Mutating a minibinder against a Chloroflexota histidine phosphatase family protein

The target is a histidine phosphatase family protein from Chloroflexota, possibly a single domain of it.

Target sequence: MRIRLRAKDITTLPDIALIRHSISQPVPGVSAHTWELTDLGVQRCAALADALRPYALSRLATSDEPKAVTTAETLHTHLNIAAPLIIEPAFRETRRESAAYFDNLGLFRSAIREAMKDAEHVIFGEEAFNAARIRFTTALDALIAAHPGESLGVVTHGTIMAMVLTHWTGVDAYSTWAALEMPAFAVVSGPGRHLVEFKPALDVP

Starting binder sequence: SERRREANERPLSAEDQALLEQKKAALHEAEANGGDAAQRRQLQLEYQEARRRAMKARGEITEEEDAEPKPLYNGG

Predicted complex (target, then binder):
Amino acid sequence: MRIRLRAKDITTLPDIALIRHSISQPVPGVSAHTWELTDLGVQRCAALADALRPYALSRLATSDEPKAVTTAETLHTHLNIAAPLIIEPAFRETRRESAAYFDNLGLFRSAIREAMKDAEHVIFGEEAFNAARIRFTTALDALIAAHPGESLGVVTHGTIMAMVLTHWTGVDAYSTWAALEMPAFAVVSGPGRHLVEFKPALDVP
Amino acid sequence: SERRREANERPLSAEDQALLEQKKAALHEAEANGGDAAQRRQLQLEYQEARRRAMKARGEITEEEDAEPKPLYNGG
């Protein structure tokens, strides 16, 4: 759902777009943080840009993981953003580089749900989900302060995006996470961080 | 899918519930006591196995799904 105020009011309020990277290629036995976008993933970035264009983002920042960087670079080109892309490691996914192997998708989803419910503890991997959320929002608040009045896009990952959206808006973390496809985005208004649009999936092949 | 939604409505046995609570508590304790990475990872694995057992008991994982060749998964 998209809620619009008077055009003048909307254009003077900064928006923050959280963007989940596009489709990456899983590599068995290799931590997800190194995976690369597929060709289809790159192609989908055109539709992602079309959907984001109305927000007139003046600057993009990204997780430093390759799939996020490639998504951000492709968006940067499609949106013709003049400001250089900002790469910020604090926007990485919840850290699970040494995580227990999951050989069942349902078990993985259950582990995510439990880690979201028990977010002060490390249920799997190396990082409590609320610790990841804190590092993300701390870095983002600093970025916003450095660019007053700008509407910003941040390319990031599914789990951390859901945690941040829950923190700002109260949406259920697990159902938000489960709905996200690749790519996806959510836009909140600054300064109140009220949800303007949640686009968990694009209409793409 | 329908089977999984229906299974989520079934209560766990007292034994399965106790096992889940025990393994989660052990994981929290090792974290609080500064257990080394290997100990914490082992306890994470034990908790996931207790969760797998509980999910199978509730029909959320079928025996067929549990036996299938499986991708390595830790995606974001």

All structures and changes in binding here come from computation, not from experiment.

1. The first round makes L72R and Y73L in the binder's C-terminal tail. Leu72 rests against target Pro28 and Tyr101, while Tyr73 contacts target Leu105 and Phe108 and shares a backbone hydrogen bond with Phe102. Predicted binding is much weaker. Arg72 only grazes the target, and Leu73 keeps the backbone bond and Leu105 but loses Phe108. Poorer hydrophobic packing at either position could explain the drop. The starting design remains the current lead.

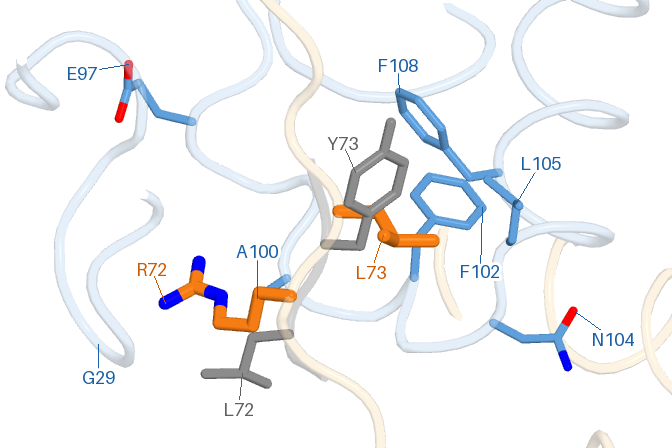
L72R and Y73L near target Phe102, Leu105 and Phe108, with old side chains gray, new ones orange and target residues blue. Dashes in these pictures mark polar contacts in a single prediction; the text goes by what most predictions agree on, which may be fewer bonds.

2. R51Y and R52H change neighbors in binder helix 3. Arg51 hydrogen-bonds to target Ser110 and forms a salt bridge with Glu114; Arg52 pairs with target Asp103 and lies against Leu107. By the model, the variant is far less likely to bind. Tyr51 still contacts Ser110 and Glu114, and His52 hydrogen-bonds to target Gly106 and Ser110, but both salt bridges disappear, as does the packing of binder Met55. The new contacts apparently cannot compensate.

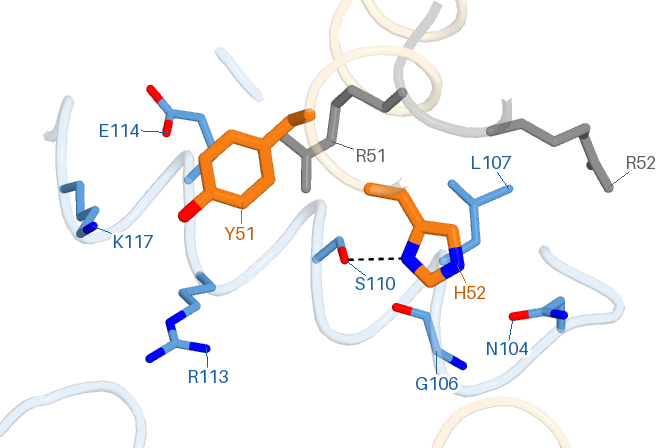
R51Y and R52H beside target Gly106, Leu107, Ser110 and Glu114.

3. Next come Q48N in helix 3 and K70Y in the tail. Gln48 touches target Phe102, and Lys70 touches target Asp103. The pair makes predicted binding much weaker. The model cannot place this binder reliably, so no contacts are available to show whether the shorter amide or the added ring is responsible.

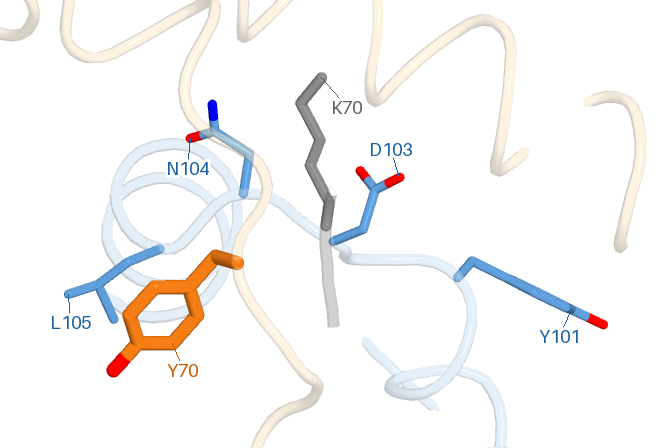
K70Y with target Tyr101, Asp103, Asn104 and Leu105.

4. R41D replaces a helix 3 arginine that hydrogen-bonds to the backbone of target Ser98, and Y73F removes the hydroxyl from the ring beside target Leu105 and Phe108. Predicted binding is about the same, and neither mutation is kept. Asp41 loses the bond, though binder Arg40 now makes one to Ser98. Phe73 preserves the tyrosine's contacts, which suggests, alongside round 1, that the ring matters more than the hydroxyl.

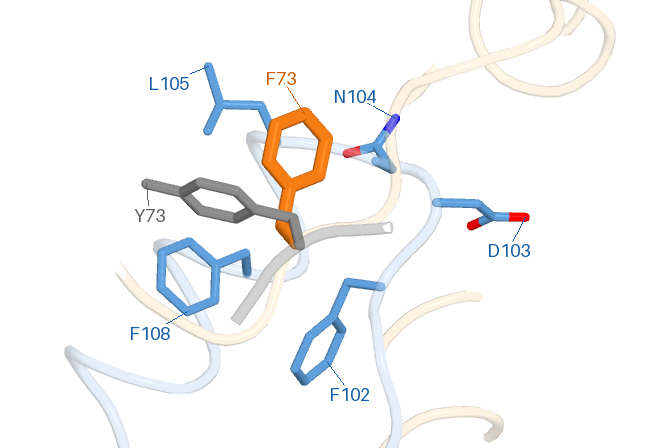
Y73F among target Phe102, Asn104, Leu105 and Phe108.

5. In helix 2, L27N replaces a leucine lying against target Ile123, and E31K replaces a glutamate that hydrogen-bonds to target His121 and the Val122 backbone. The model rates this design far less likely to bind than the current lead. It yields no dependable pose, so lost hydrophobic contact and the charge reversal are only candidate explanations.

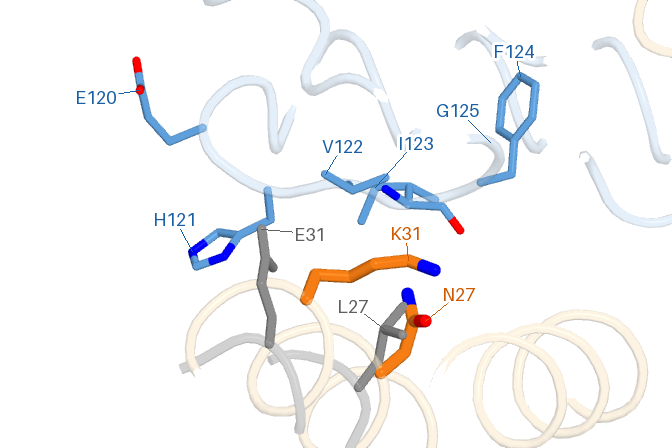
L27N and E31K near target His121, Val122 and Ile123, with the variant laid onto the earlier design's pose.

6. This round combines K24Y in helix 2 with R51Y. Lys24 only brushes target Glu114 and Asp118, whereas Arg51 bonds to target Ser110 and Glu114. Much weaker predicted binding follows, and the binder's placement is uncertain. Removing positive charge near these acidic residues is a plausible cause. R51Y is shared with round 2, although neither round tests it alone.

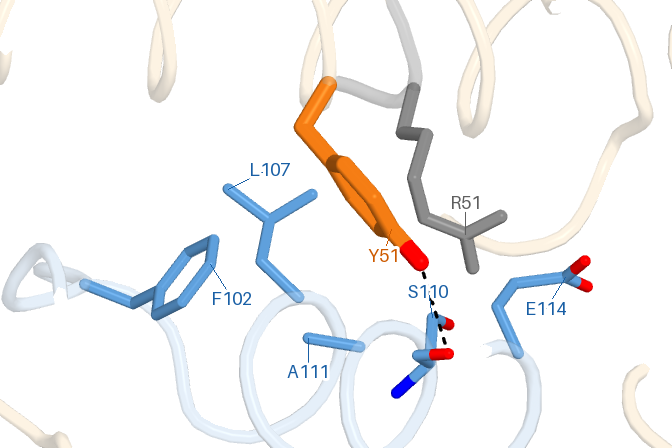
R51Y with target Leu107, Ser110, Ala111 and Glu114.

7. R51V puts a small branched side chain in place of the arginine that reaches target Ser110 and Glu114, and L72P alters the tail's contact with target Pro28 and Tyr101. Predicted binding is weaker, so the starting design stays. Pro72 retains both of the leucine's partners, but Val51 scarcely reaches the target. The missing polar bonds at position 51 look like the likelier cause.

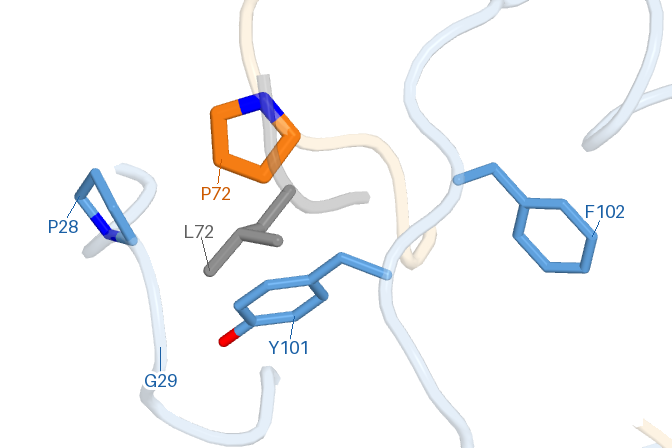
L72P beside target Pro28, Gly29, Tyr101 and Phe102.

8. N8E changes a helix 1 residue with no steady target contact, and G76E changes the last residue, whose backbone hydrogen-bonds to target Arg20. The design is more likely to bind, by the model, and becomes the current lead. Glu76 lies against target Met182, and binder Gln48 gains contact with target Leu107. Negative charge may suit the region around target Arg20 and Lys67, but neither glutamate forms a salt bridge in this pose, and their effects cannot be separated.

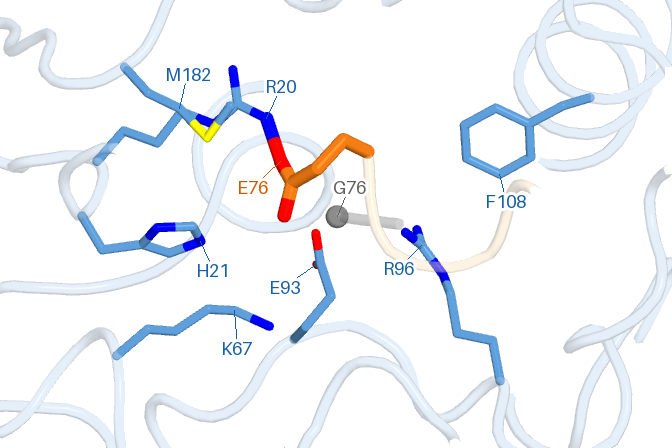
G76E with target Arg20, Lys67, Arg96 and Met182.

9. L12Y falls in the loop after helix 1 and A30N in helix 2, and neither original residue consistently touches the target. Predicted binding is stronger, and both mutations join the current lead. The new side chains make no steady contact either. Elsewhere, binder Arg40 settles against target Val122 and Glu126, while binder Leu27, Arg41 and Gln44 loosen from target Ile123, Ser98 and Phe124, respectively. These shifts do not clearly explain the gain.

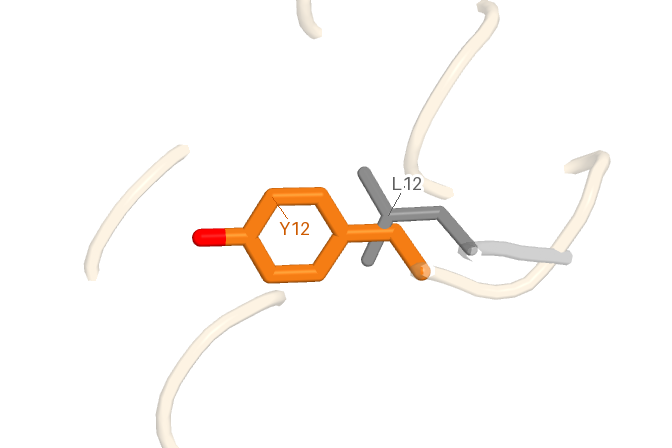
L12Y, with no target residue close enough to be drawn.

10. L27H and Y47L both lie near target Ile123, which Leu27 now only skims and Tyr47, in helix 3, presses against. The model finds the variant less likely to bind. His27 contacts Ile123 and hydrogen-bonds to the backbone of target Val122, but Leu47 hardly reaches Ile123. Losing the aromatic ring may cost more than the histidine adds.

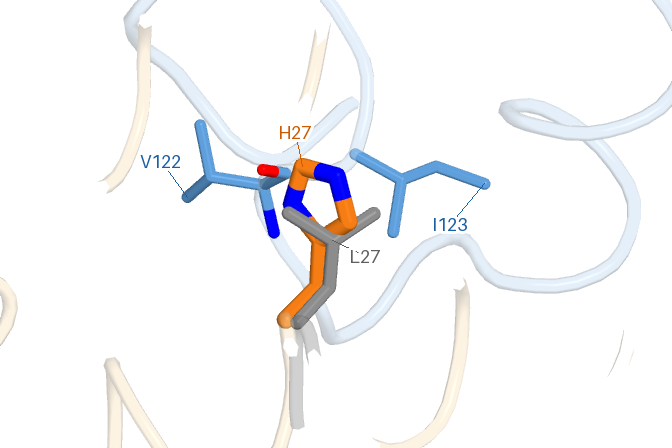
L27H next to target Val122 and Ile123.

11. E31Y replaces the glutamate touching target His121 and bonding to the Val122 backbone; Q48L replaces the glutamine against target Phe102 and Leu107. Predicted binding hardly changes, and the current lead stands. Tyr31 contacts the same residues without the hydrogen bond, and Leu48 keeps both hydrophobic partners. Position 48 therefore seems to contribute through packing more than through its amide.

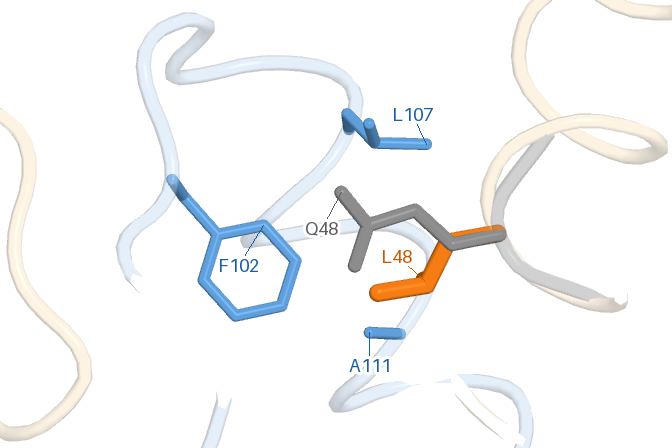
Q48L with target Phe102, Leu107 and Ala111.

12. E65D shortens a helix 4 residue that just reaches target Asn104. E76Q neutralizes the terminal side chain, now only loosely touching target residues that include Arg20 and Arg96. By the model, binding is about equally likely, and the pair is not carried forward. Asp65 remains peripheral, while Gln76 contacts target Trp35 and Met182 and bonds to Arg20 through its backbone. An acidic side chain appears optional here.

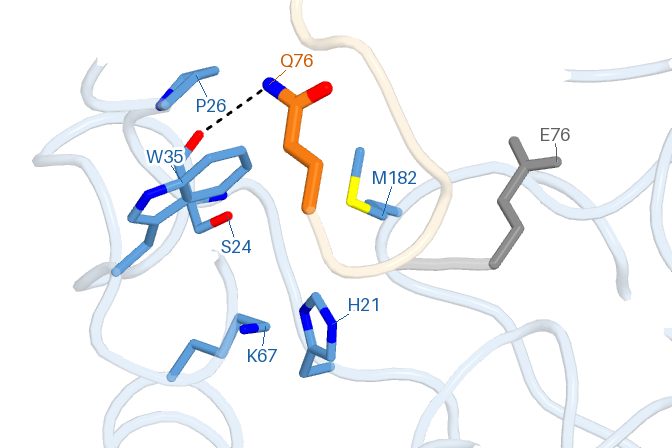
E76Q near target Ser24, Trp35, Lys67 and Met182, with the old binder laid onto the new pose.

13. R40W swaps out the helix 3 arginine lying against target Val122 and Glu126, and E76R reverses the charge loosely held near target Arg20 and Arg96. The result is far weaker predicted binding. Trp40 only grazes target Gly125, and Arg76 makes glancing contact with target Arg20, His21 and Met182. Repulsion at the tail, the loss of a positive charge beside Glu126, or both may be responsible.

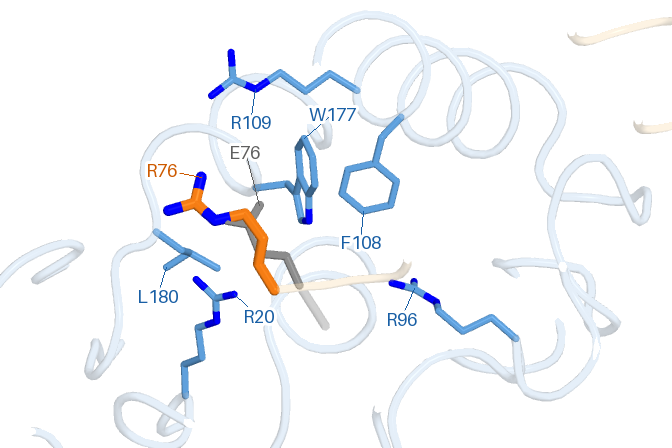
E76R with target Arg20, Arg96, Phe108 and Arg109.

14. Q44E and R51I both sit in helix 3. Gln44 hydrogen-bonds to the backbone of target Ile123 and Gly125, and Arg51 engages target Leu107, Ser110 and Glu114. This variant is much less likely to bind, by the model. Glu44 bonds to the target backbone at Ala100 and Gly125, while Ile51 contacts Leu107 and Ala111 with no polar bonds. The arginine's loss is again suspect, though a charged glutamate also cannot donate hydrogen bonds as glutamine does.

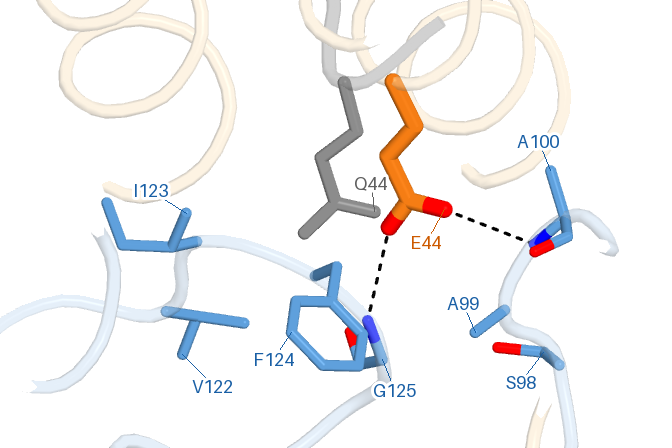
Q44E among target Ala100, Ile123, Phe124 and Gly125.

15. I61L alters a loop residue resting on target Asn104, and K70N alters a tail residue that now shares a backbone hydrogen bond with target Asp103. Predicted binding strengthens, making this design the current lead. Leu61 touches the target only lightly, Asn70 lies against Asp103 and Asn104, and binder Tyr47 gains a hydrogen bond to target Glu114. The benefit may come from a resettling of the interface, with neither mutation separately creditable.

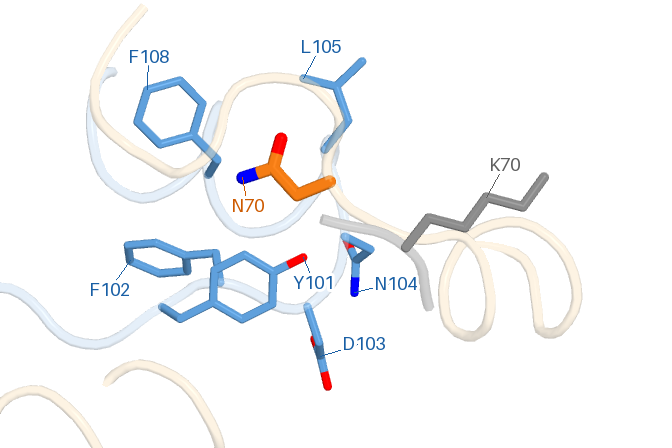
K70N near target Phe102, Asp103 and Asn104, with the old binder laid onto the new pose.

16. H28K and E31G change helix 2, where both original residues touch target His121. His28 also hydrogen-bonds to target Asp118, and Glu31 to the target's Val122 backbone. Predicted binding is essentially unchanged, so the current lead is retained. Gly31 loses steady contact, but Lys28 forms a salt bridge with Asp118, and binder Lys24 pairs with target Glu114 and Asp118. The new charge pairs may offset the loss.

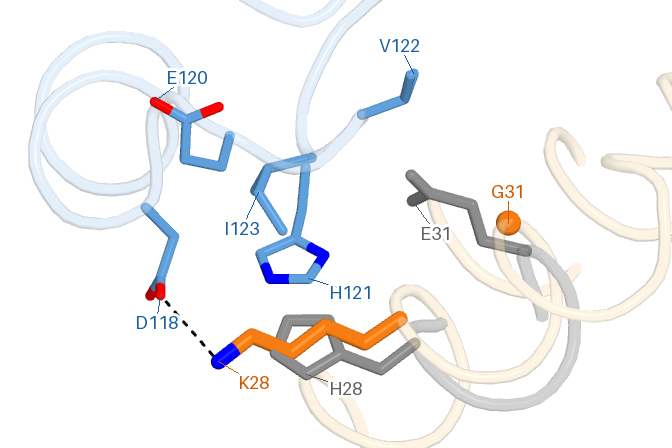
H28K and E31G beside target Asp118, His121 and Val122.

The best design overall comes from round 15 and carries N8E, L12Y, A30N, I61L, K70N and G76E. Its predicted binding is far stronger than the starting design's, and its interface is modelled with confidence.

Final binder sequence: SERRREAEERPYSAEDQALLEQKKAALHENEANGGDAAQRRQLQLEYQEARRRAMKARGELTEEEDAEPNPLYNGE

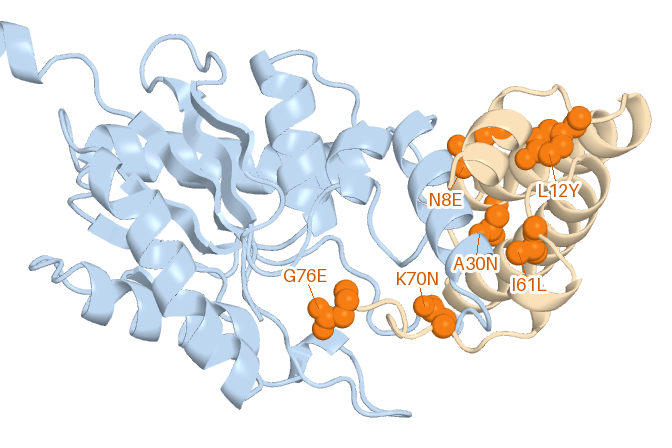
The whole final complex, with the target pale blue, the binder pale orange and side chains that differ from the start as orange spheres.

The predictions favor a binder whose helix 3 combines hydrophobic packing with long polar side chains. Binder Arg40, Gln44 and Tyr47 cover the target loop from Val122 to Glu126, with Gln44 bonding to its backbone and Tyr47 also reaching target Glu114. Position 48 accepts glutamine or leucine against target Phe102 and Leu107. Binder Arg52 pairs with target Asp103, and Met55 covers target Gly106 and Ser110. Arginine appears preferred at 51, since every replacement comes with weaker predicted binding, though always alongside another mutation. In the final model it keeps its hydrogen bond to Ser110 but not its salt bridge to Glu114.

In the tail, the predictions favor asparagine at 70 (tested together with Leu61), leucine at 72, an aromatic ring at 73 and glutamate or glutamine at 76. The tail's partners vary between models: in the final one, Leu72 meets target Leu105 and Phe108, Tyr73 meets target Pro26, Pro28 and Trp35, and Glu76 bonds to target Arg20, Ser24 and Lys67. Elsewhere, binder Glu8 and Glu60 pair with target Arg113, and histidine or lysine at 28 can engage target Asp118, while position 31 tolerates tyrosine or glycine in the pairs tried.

The predictions argue against stripping the arginines from 40, 51 or 52, trading the rings at 47 or 73 for leucine, and placing positive charge at 31, 72 or 76. Each caution is an inference from paired mutations.